The target is a PIN domain-containing protein from Cyanophyceae.

Target sequence: MNGMKLDYLIDTNIFISLFNDQLSEPIPDSQLGYSIITKIELLSFTSLSEEEEKLIRTSLKSLSEISLNSNIADIAEKTIQLRQKYNLKIPDAIIVSSAWETQSILITNDQQLKKINEIEIISLGTKTP

Starting minibinder sequence: SPRRRMLERLLRETQAHLRRVQRKYRRGEGDPAALARFIRLAKALIELIQIQIRREERKEAAQ

Predicted structure:
């Protein structure tokens, strides 16, 4: 019964909005995870201070990480299919494939991903500047 | 549980760090834009940790 059973996979743009206090709807009170791609994207900003990097790493420790290690073949096949069908860029296709492989709901505000039928996708409201 | 205890430690550490930075911000010490950014990040992290703590509590109550 334990392990990596996820309810929601959080896309990078949701983390960015959350960190900037731009979400007007709460993160679901559920089992939450993220793709290793999202970790790479969040931590790759060259403008991060040491303190900000530590906060992001701490935030991710509280969540479940989907590794490419054990599922790479299955995720790669799904990534190929999604790129052919929807013309997705590779990072997006891997994130969607990870949600598909884990049967989780993807939380994203990227409008281009909402056309994808293989998984359930929800968006969170944002504050107007 | 070991996971719940880890999460509670992360929460306490983050709250303590947030309080220190909030004091600096109120005193006008340092770069106010950087401090405001840190405060927003820390509050977001606290929310995520609290969600996961509530999940762990529910798991323990179910068993």
């Amino acid at each position: 019964m334990n392990g990596m059973k996820l309810d929601y996979l959080i896309d990078t743009n949701i983390f960015i909005s959350l960190f900037n206090d731009q979400l007007s709807e709460p993160i679901p009170d559920s089992q939450l995870g993220y793709s290793i791609i999202t970790k790479i994207e969040l931590l790759s900003f060259t403008s991060l201070s040491e303190e900000e990097e530590k906060l992001i790493r701490t935030s991710l420790k509280s969540l479940s990480e989907i590794s490419l290690n054990s599922n790479i073949a299955d995720i790669a096949e799904k990534t190929i299919q999604l790129r052919q069908k929807y013309n997705l860029k590779i990072p997006d296709a891997i994130i969607v494939s990870s949600a598909w492989e884990t049967q989780s709901i993807l939380i994203t505000n990227d409008q281009q991903l909402k056309k994808i039928n293989e998984i359930e996708i929800i968006s969170l409201g944002t504050k107007t500047p | 549980s070991p996971r719940r205890r880890m999460l509670e430690r992360l929460l306490r550490e983050t709250q303590a760090h947030l309080r220190r930075v909030q004091r600096k911000y109120r005193r006008g010490e340092g770069d106010p834009a950087a401090l405001a950014r840190f405060i927003r990040l820390a509050k977001a992290l606290i929310e995520l940790i609290q969600i996961q703590i509530r999940r762990e509590e529910r798991k323990e109550a179910a068993q």

Every structure and every effect on binding described here is predicted by computation, not measured.

## Round 1

What does the replacement R37P, in the binder's second helix, do?

Prediction: It is expected to hurt relative to the starting design. R37 forms a salt bridge with target E52, whereas the variant cannot be placed reliably. Proline removes the charge and may also distort the helix.

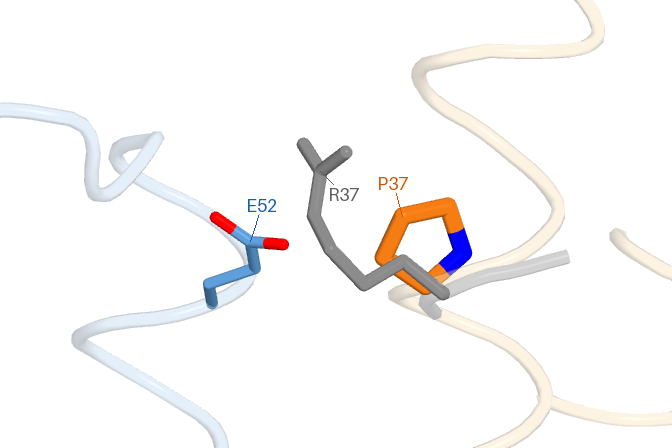
R37P near target E52, with the old side chain gray, the new one orange and target residues blue. Throughout, dashed lines are the polar contacts of just the one model drawn; the discussion ignores those that don't recur across predictions.

## Round 2

How does L48V, in helix 2, compare with the starting design?

Prediction: The two score about the same. L48 rests against target L18, while valine touches target L63. Binder L45 also shifts, gaining target F19 and I56 but losing T58. One hydrophobic arrangement seems to substitute for another.

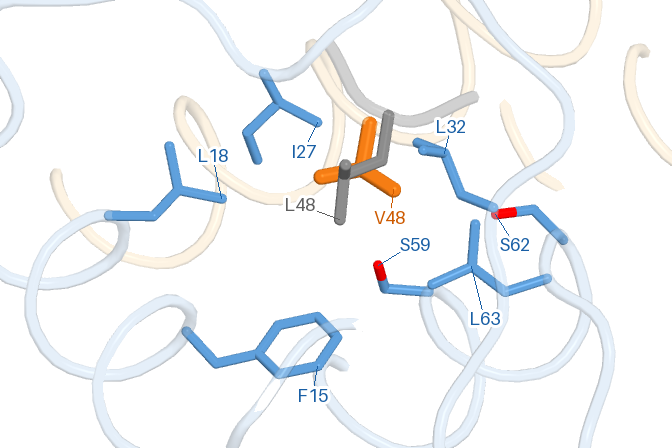
L48V among target residues including L18 and L63.

## Round 3

What follows from L41F in helix 2?

Prediction: It is predicted to destabilize the complex. L41 nestles among target F19, E52, L55 and I56, and with phenylalanine no dependable binding arrangement emerges. The rigid ring may be too large for this site.

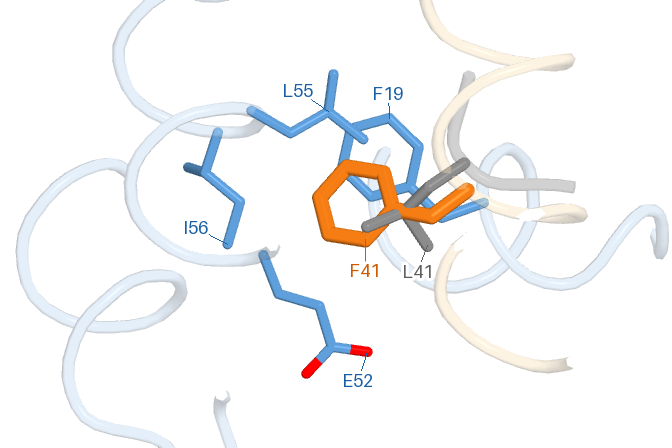
L41F with target F19, E52, L55 and I56.

## Round 4

What is the effect of K59L, near the end of helix 2?

Prediction: Little change is expected. Neither lysine nor leucine keeps a lasting contact with the target here, which probably explains the indifference.

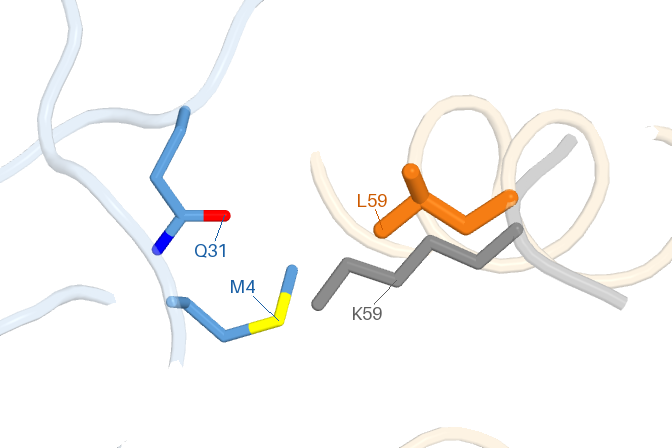
K59L with target M4 and Q31.

## Round 5

How does F38M, in helix 2, fare?

Prediction: It scores about level with the starting design. F38 lies against target E51 and L55. Methionine touches target E51 and E52, while binder H17 picks up target L55, perhaps making up for the missing ring.

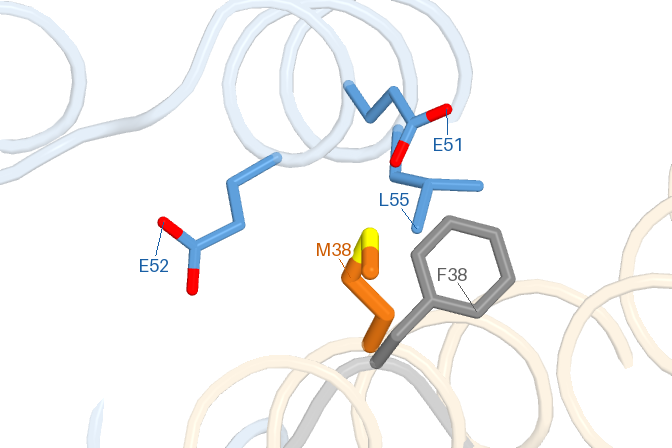
F38M beside target E51, E52 and L55.

## Round 6

What about F38H at the same position?

Prediction: It is expected to make little difference. Histidine offers a smaller, more polar ring where phenylalanine meets target E51 and L55. The variant's placement is uncertain, so contacts cannot explain the tie.

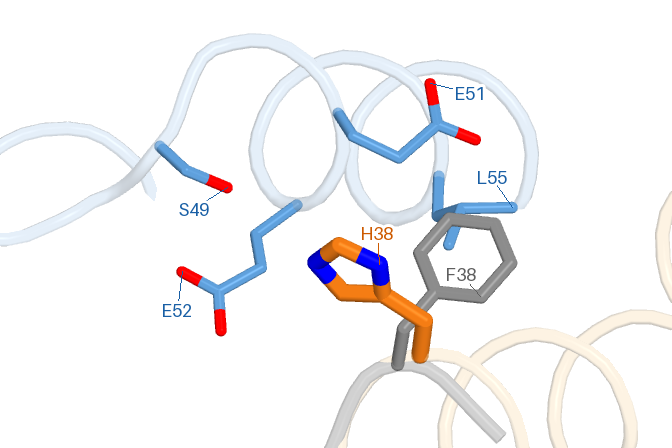
F38H with target S49, E51, E52 and L55.

## Round 7

What happens with R3L, early in helix 1?

Prediction: It scores below the starting design. R3 donates a hydrogen bond to the backbone of target S62, which a leucine side chain cannot do. The variant has no well-defined position on the target, suggesting that this bond helps anchor helix 1.

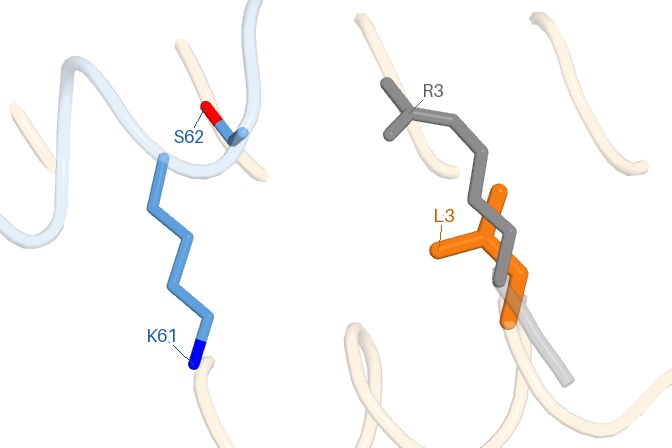
R3L near target K61 and S62.

## Round 8

How does L10H, also in helix 1, affect the complex?

Prediction: Its modelled stability stays about the same. Leucine and histidine both lean on target T58, so this contact apparently tolerates a more polar partner.

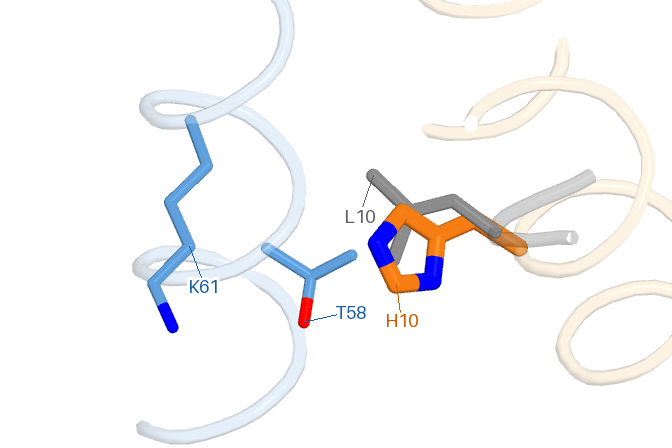
L10H beside target T58 and K61.

## Round 9

Where does H17R, further along helix 1, rank?

Prediction: It scores alongside the starting design. H17 only grazes target E51, whereas arginine forms a salt bridge with it. The cost of ordering a long side chain and displacing water may cancel the attraction.

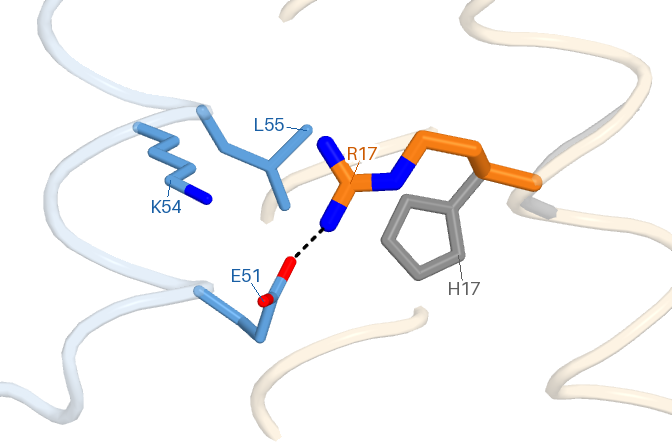
H17R with target E51, K54 and L55.

## Round 10

What does L48S do in helix 2?

Prediction: This replacement is expected to hurt. Leucine contacts target L18, and the serine variant finds no reliable fit. Since valine is tolerated, the position probably needs more hydrophobic surface than small, polar serine supplies.

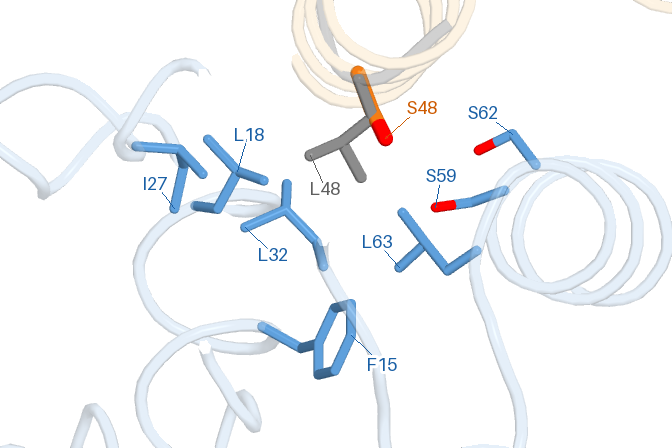
L48S laid onto the earlier design's pose, with target residues including L18, S59 and L63.

## Round 11

What is the result of L45E, in the middle of helix 2?

Prediction: It scores roughly the same as the starting design. L45 touches target L55, T58 and S59, but the glutamate variant's contacts are unresolved and cannot explain the result. That a charged residue does as well suggests leucine contributes little overall.

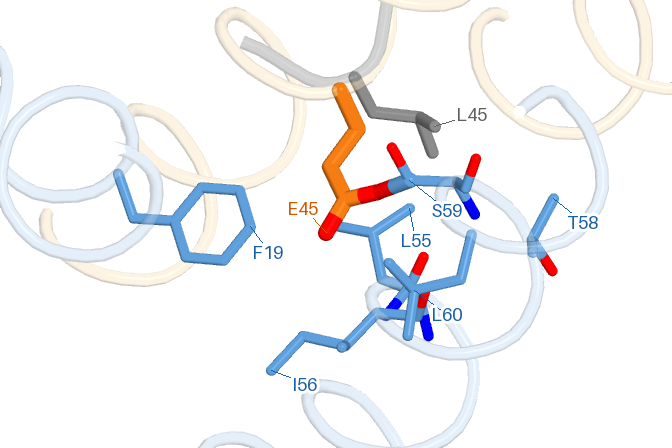
L45E among target residues including L55, T58 and S59.

## Round 12

How does the complex respond to Q52M in helix 2?

Prediction: The replacement is predicted to destabilize it. Q52 hydrogen-bonds to the backbone of target S30 and lies against target S62 and L63. The variant cannot be positioned with confidence. Methionine is similar in size, so the missing amide is a likely cause.

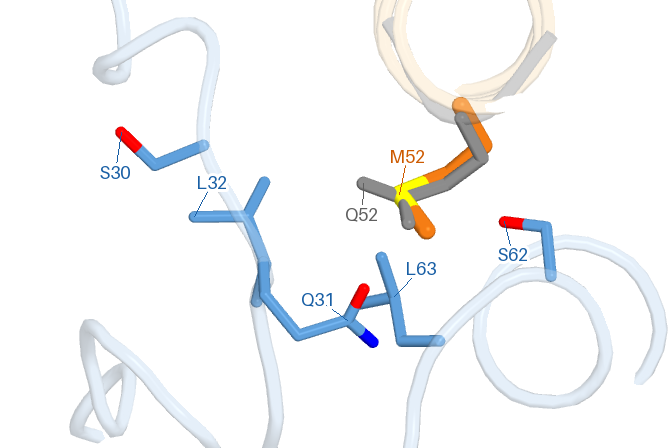
Q52M with target residues including S30, S62 and L63.

## Round 13

How does F38W compare with the best design so far?

Prediction: It scores below that design, which is still the starting sequence. Phenylalanine's fit against target E51 and L55 gives way to an uncertain arrangement. With methionine and histidine tolerated, tryptophan may simply be too bulky.

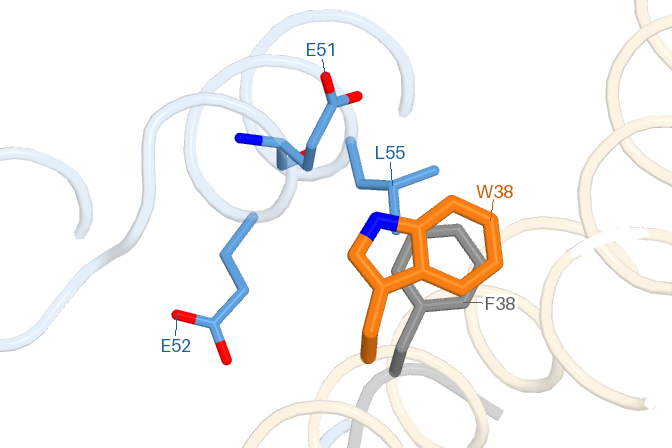
F38W beside target E51, E52 and L55.

## Round 14

What comes of Q52W?

Prediction: It is expected to hurt. No trustworthy placement emerges to compare with glutamine's hydrogen bond to target S30. Together with Q52M, this suggests that neither a flexible hydrophobic chain nor a large ring can stand in for the amide.

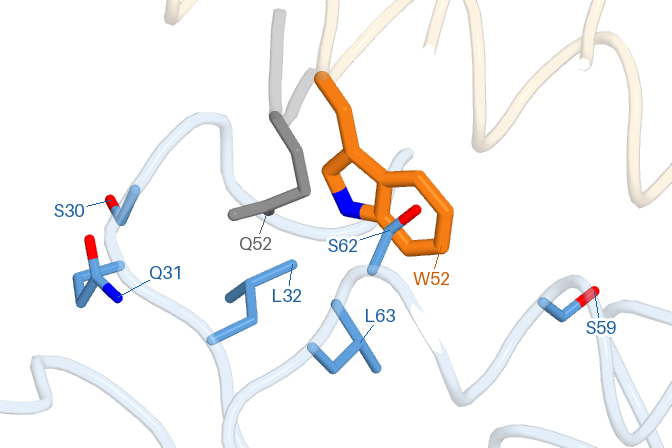
Q52W among target residues including S30, L32, S62 and L63.

## Round 15

What is the effect of L45A?

Prediction: It is predicted to stabilize the complex greatly, and the variant becomes the best design so far. Leucine presses on target L55, T58 and S59, while alanine merely brushes L55 and S59. Meanwhile binder L48 gains target L63, and binder I49 gains target S62.

Leucine may act as a wedge, whose removal lets helix 2 settle against the target. That would also fit the lack of gain from glutamate, which is similarly long.

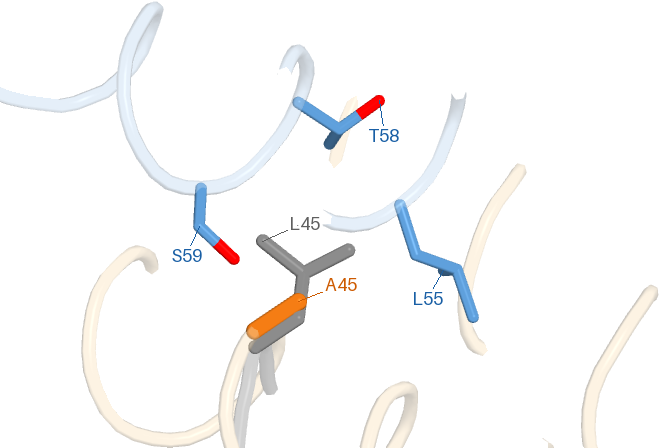
L45A facing target L55, T58 and S59.

## Round 16

With L45A in place, what does A42R do in helix 2?

Prediction: It scores below the best design so far and is dropped. Arginine keeps alanine's contact with target L55 and adds a salt bridge to target E51. Binder F38 also gains target E52, and binder A45 and L48 gain target S59. These additions do not explain the decline, though accommodating a large, charged side chain may be costly.

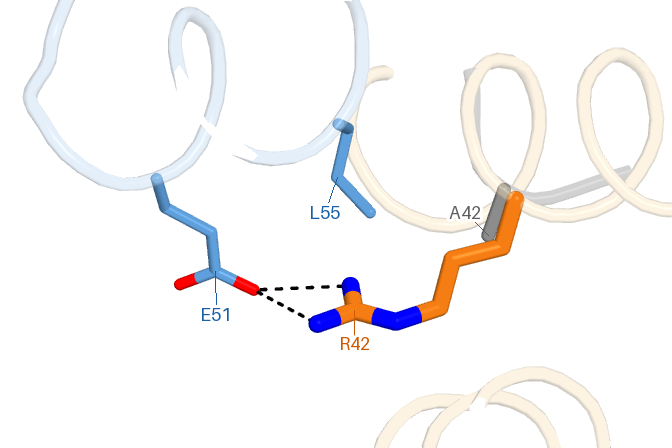
A42R beside target E51 and L55.

## Round 17

How does R55V, late in helix 2, affect the L45A design?

Prediction: It is expected to help, and is carried forward. Arginine touches target S30, while valine covers both S30 and Q31. Binder Q52 gains target L32, binder R54 settles against target D29, and binder R58 hydrogen-bonds to that residue's backbone, although binder L48 loses target I27. A compact side chain may let the helix sit closer to this target loop.

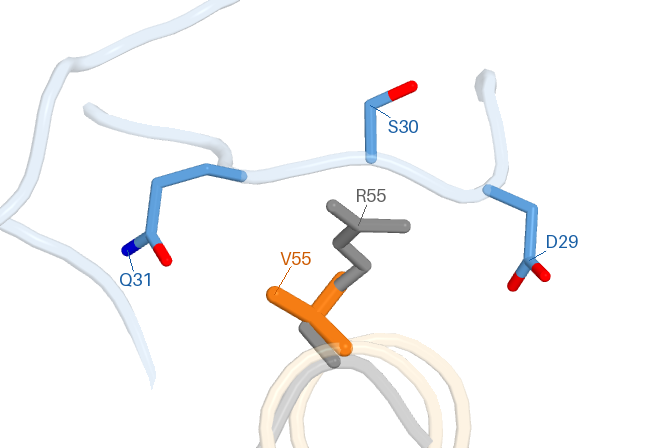
R55V with target D29, S30 and Q31.

## Round 18

What happens when F38L is added to L45A+R55V?

Prediction: It scores above the best design so far and is kept. Leucine retains phenylalanine's contacts with target E51 and L55 and adds E52. In helix 1, binder L10 reaches target S62, and binder H17 now rests on target E51 and hydrogen-bonds to it. The smaller, branched side chain may allow both helices to fit more closely.

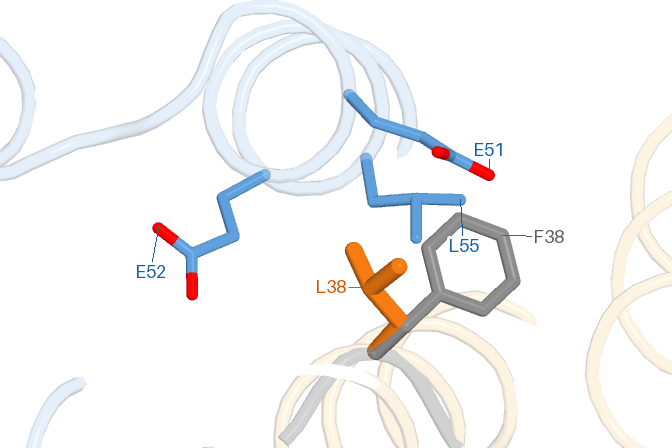
F38L beside target E51, E52 and L55.

## Round 19

How does H17Y fare on top of F38L+L45A+R55V?

Prediction: It is expected to be about neutral, so H17 stays. Tyrosine preserves the hydrogen bond to target E51 and the contact with target L55, but not histidine's packing against E51. Either polar ring seems able to serve here.

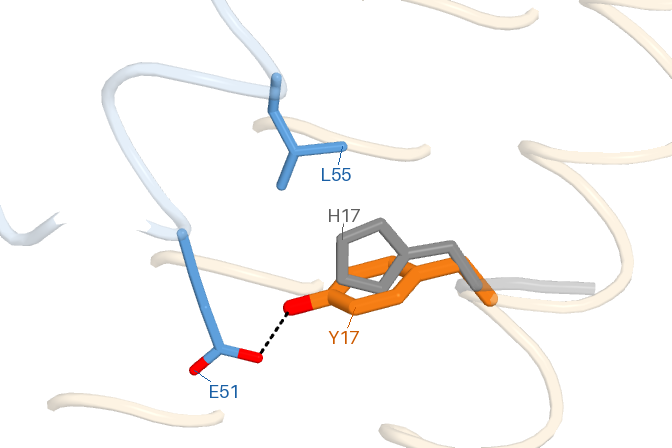
H17Y with target E51 and L55.

## The resulting design

The best design overall is F38L+L45A+R55V, which scores far above the start and has a confidently predicted interface.

Final sequence: SPRRRMLERLLRETQAHLRRVQRKYRRGEGDPAALARLIRLAKAAIELIQIQIRVEERKEAAQ

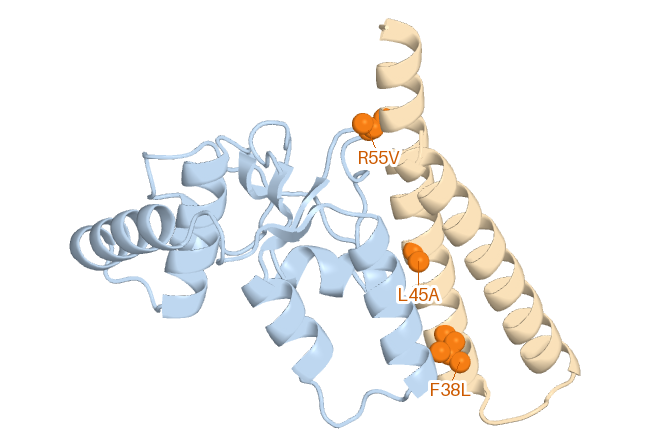
The final complex, with the target pale blue, the binder pale orange and side chains that differ from the start as orange spheres.

The predictions favor an interface carried by helix 2, with modestly sized hydrophobic side chains. Binder L38 and L41 lie against target E52 and L55, binder A44 meets target L18 and F19, and binder L48 spans target L18, S59 and L63. Alanine is preferred at binder position 42 and especially at 45, and valine at 55 suits the target loop at S30 and Q31.

Around this core, the predictions favor keeping the binder's polar anchors: R3 and Q52 for the backbones of target S62 and S30, respectively, and R37 for target E52. Binder R54 and R58 pair with target D29, though neither is tested by replacement. Binder positions 10, 17 and 59 tolerate the alternatives tried.

The binder changes expected to hurt are extra bulk at 38, 41 or 42, serine at 48, proline at 37, and hydrophobic replacements at 3 or 52. Added salt bridges to target E51 bring no predicted gain, and a close fit of the helices appears to matter more.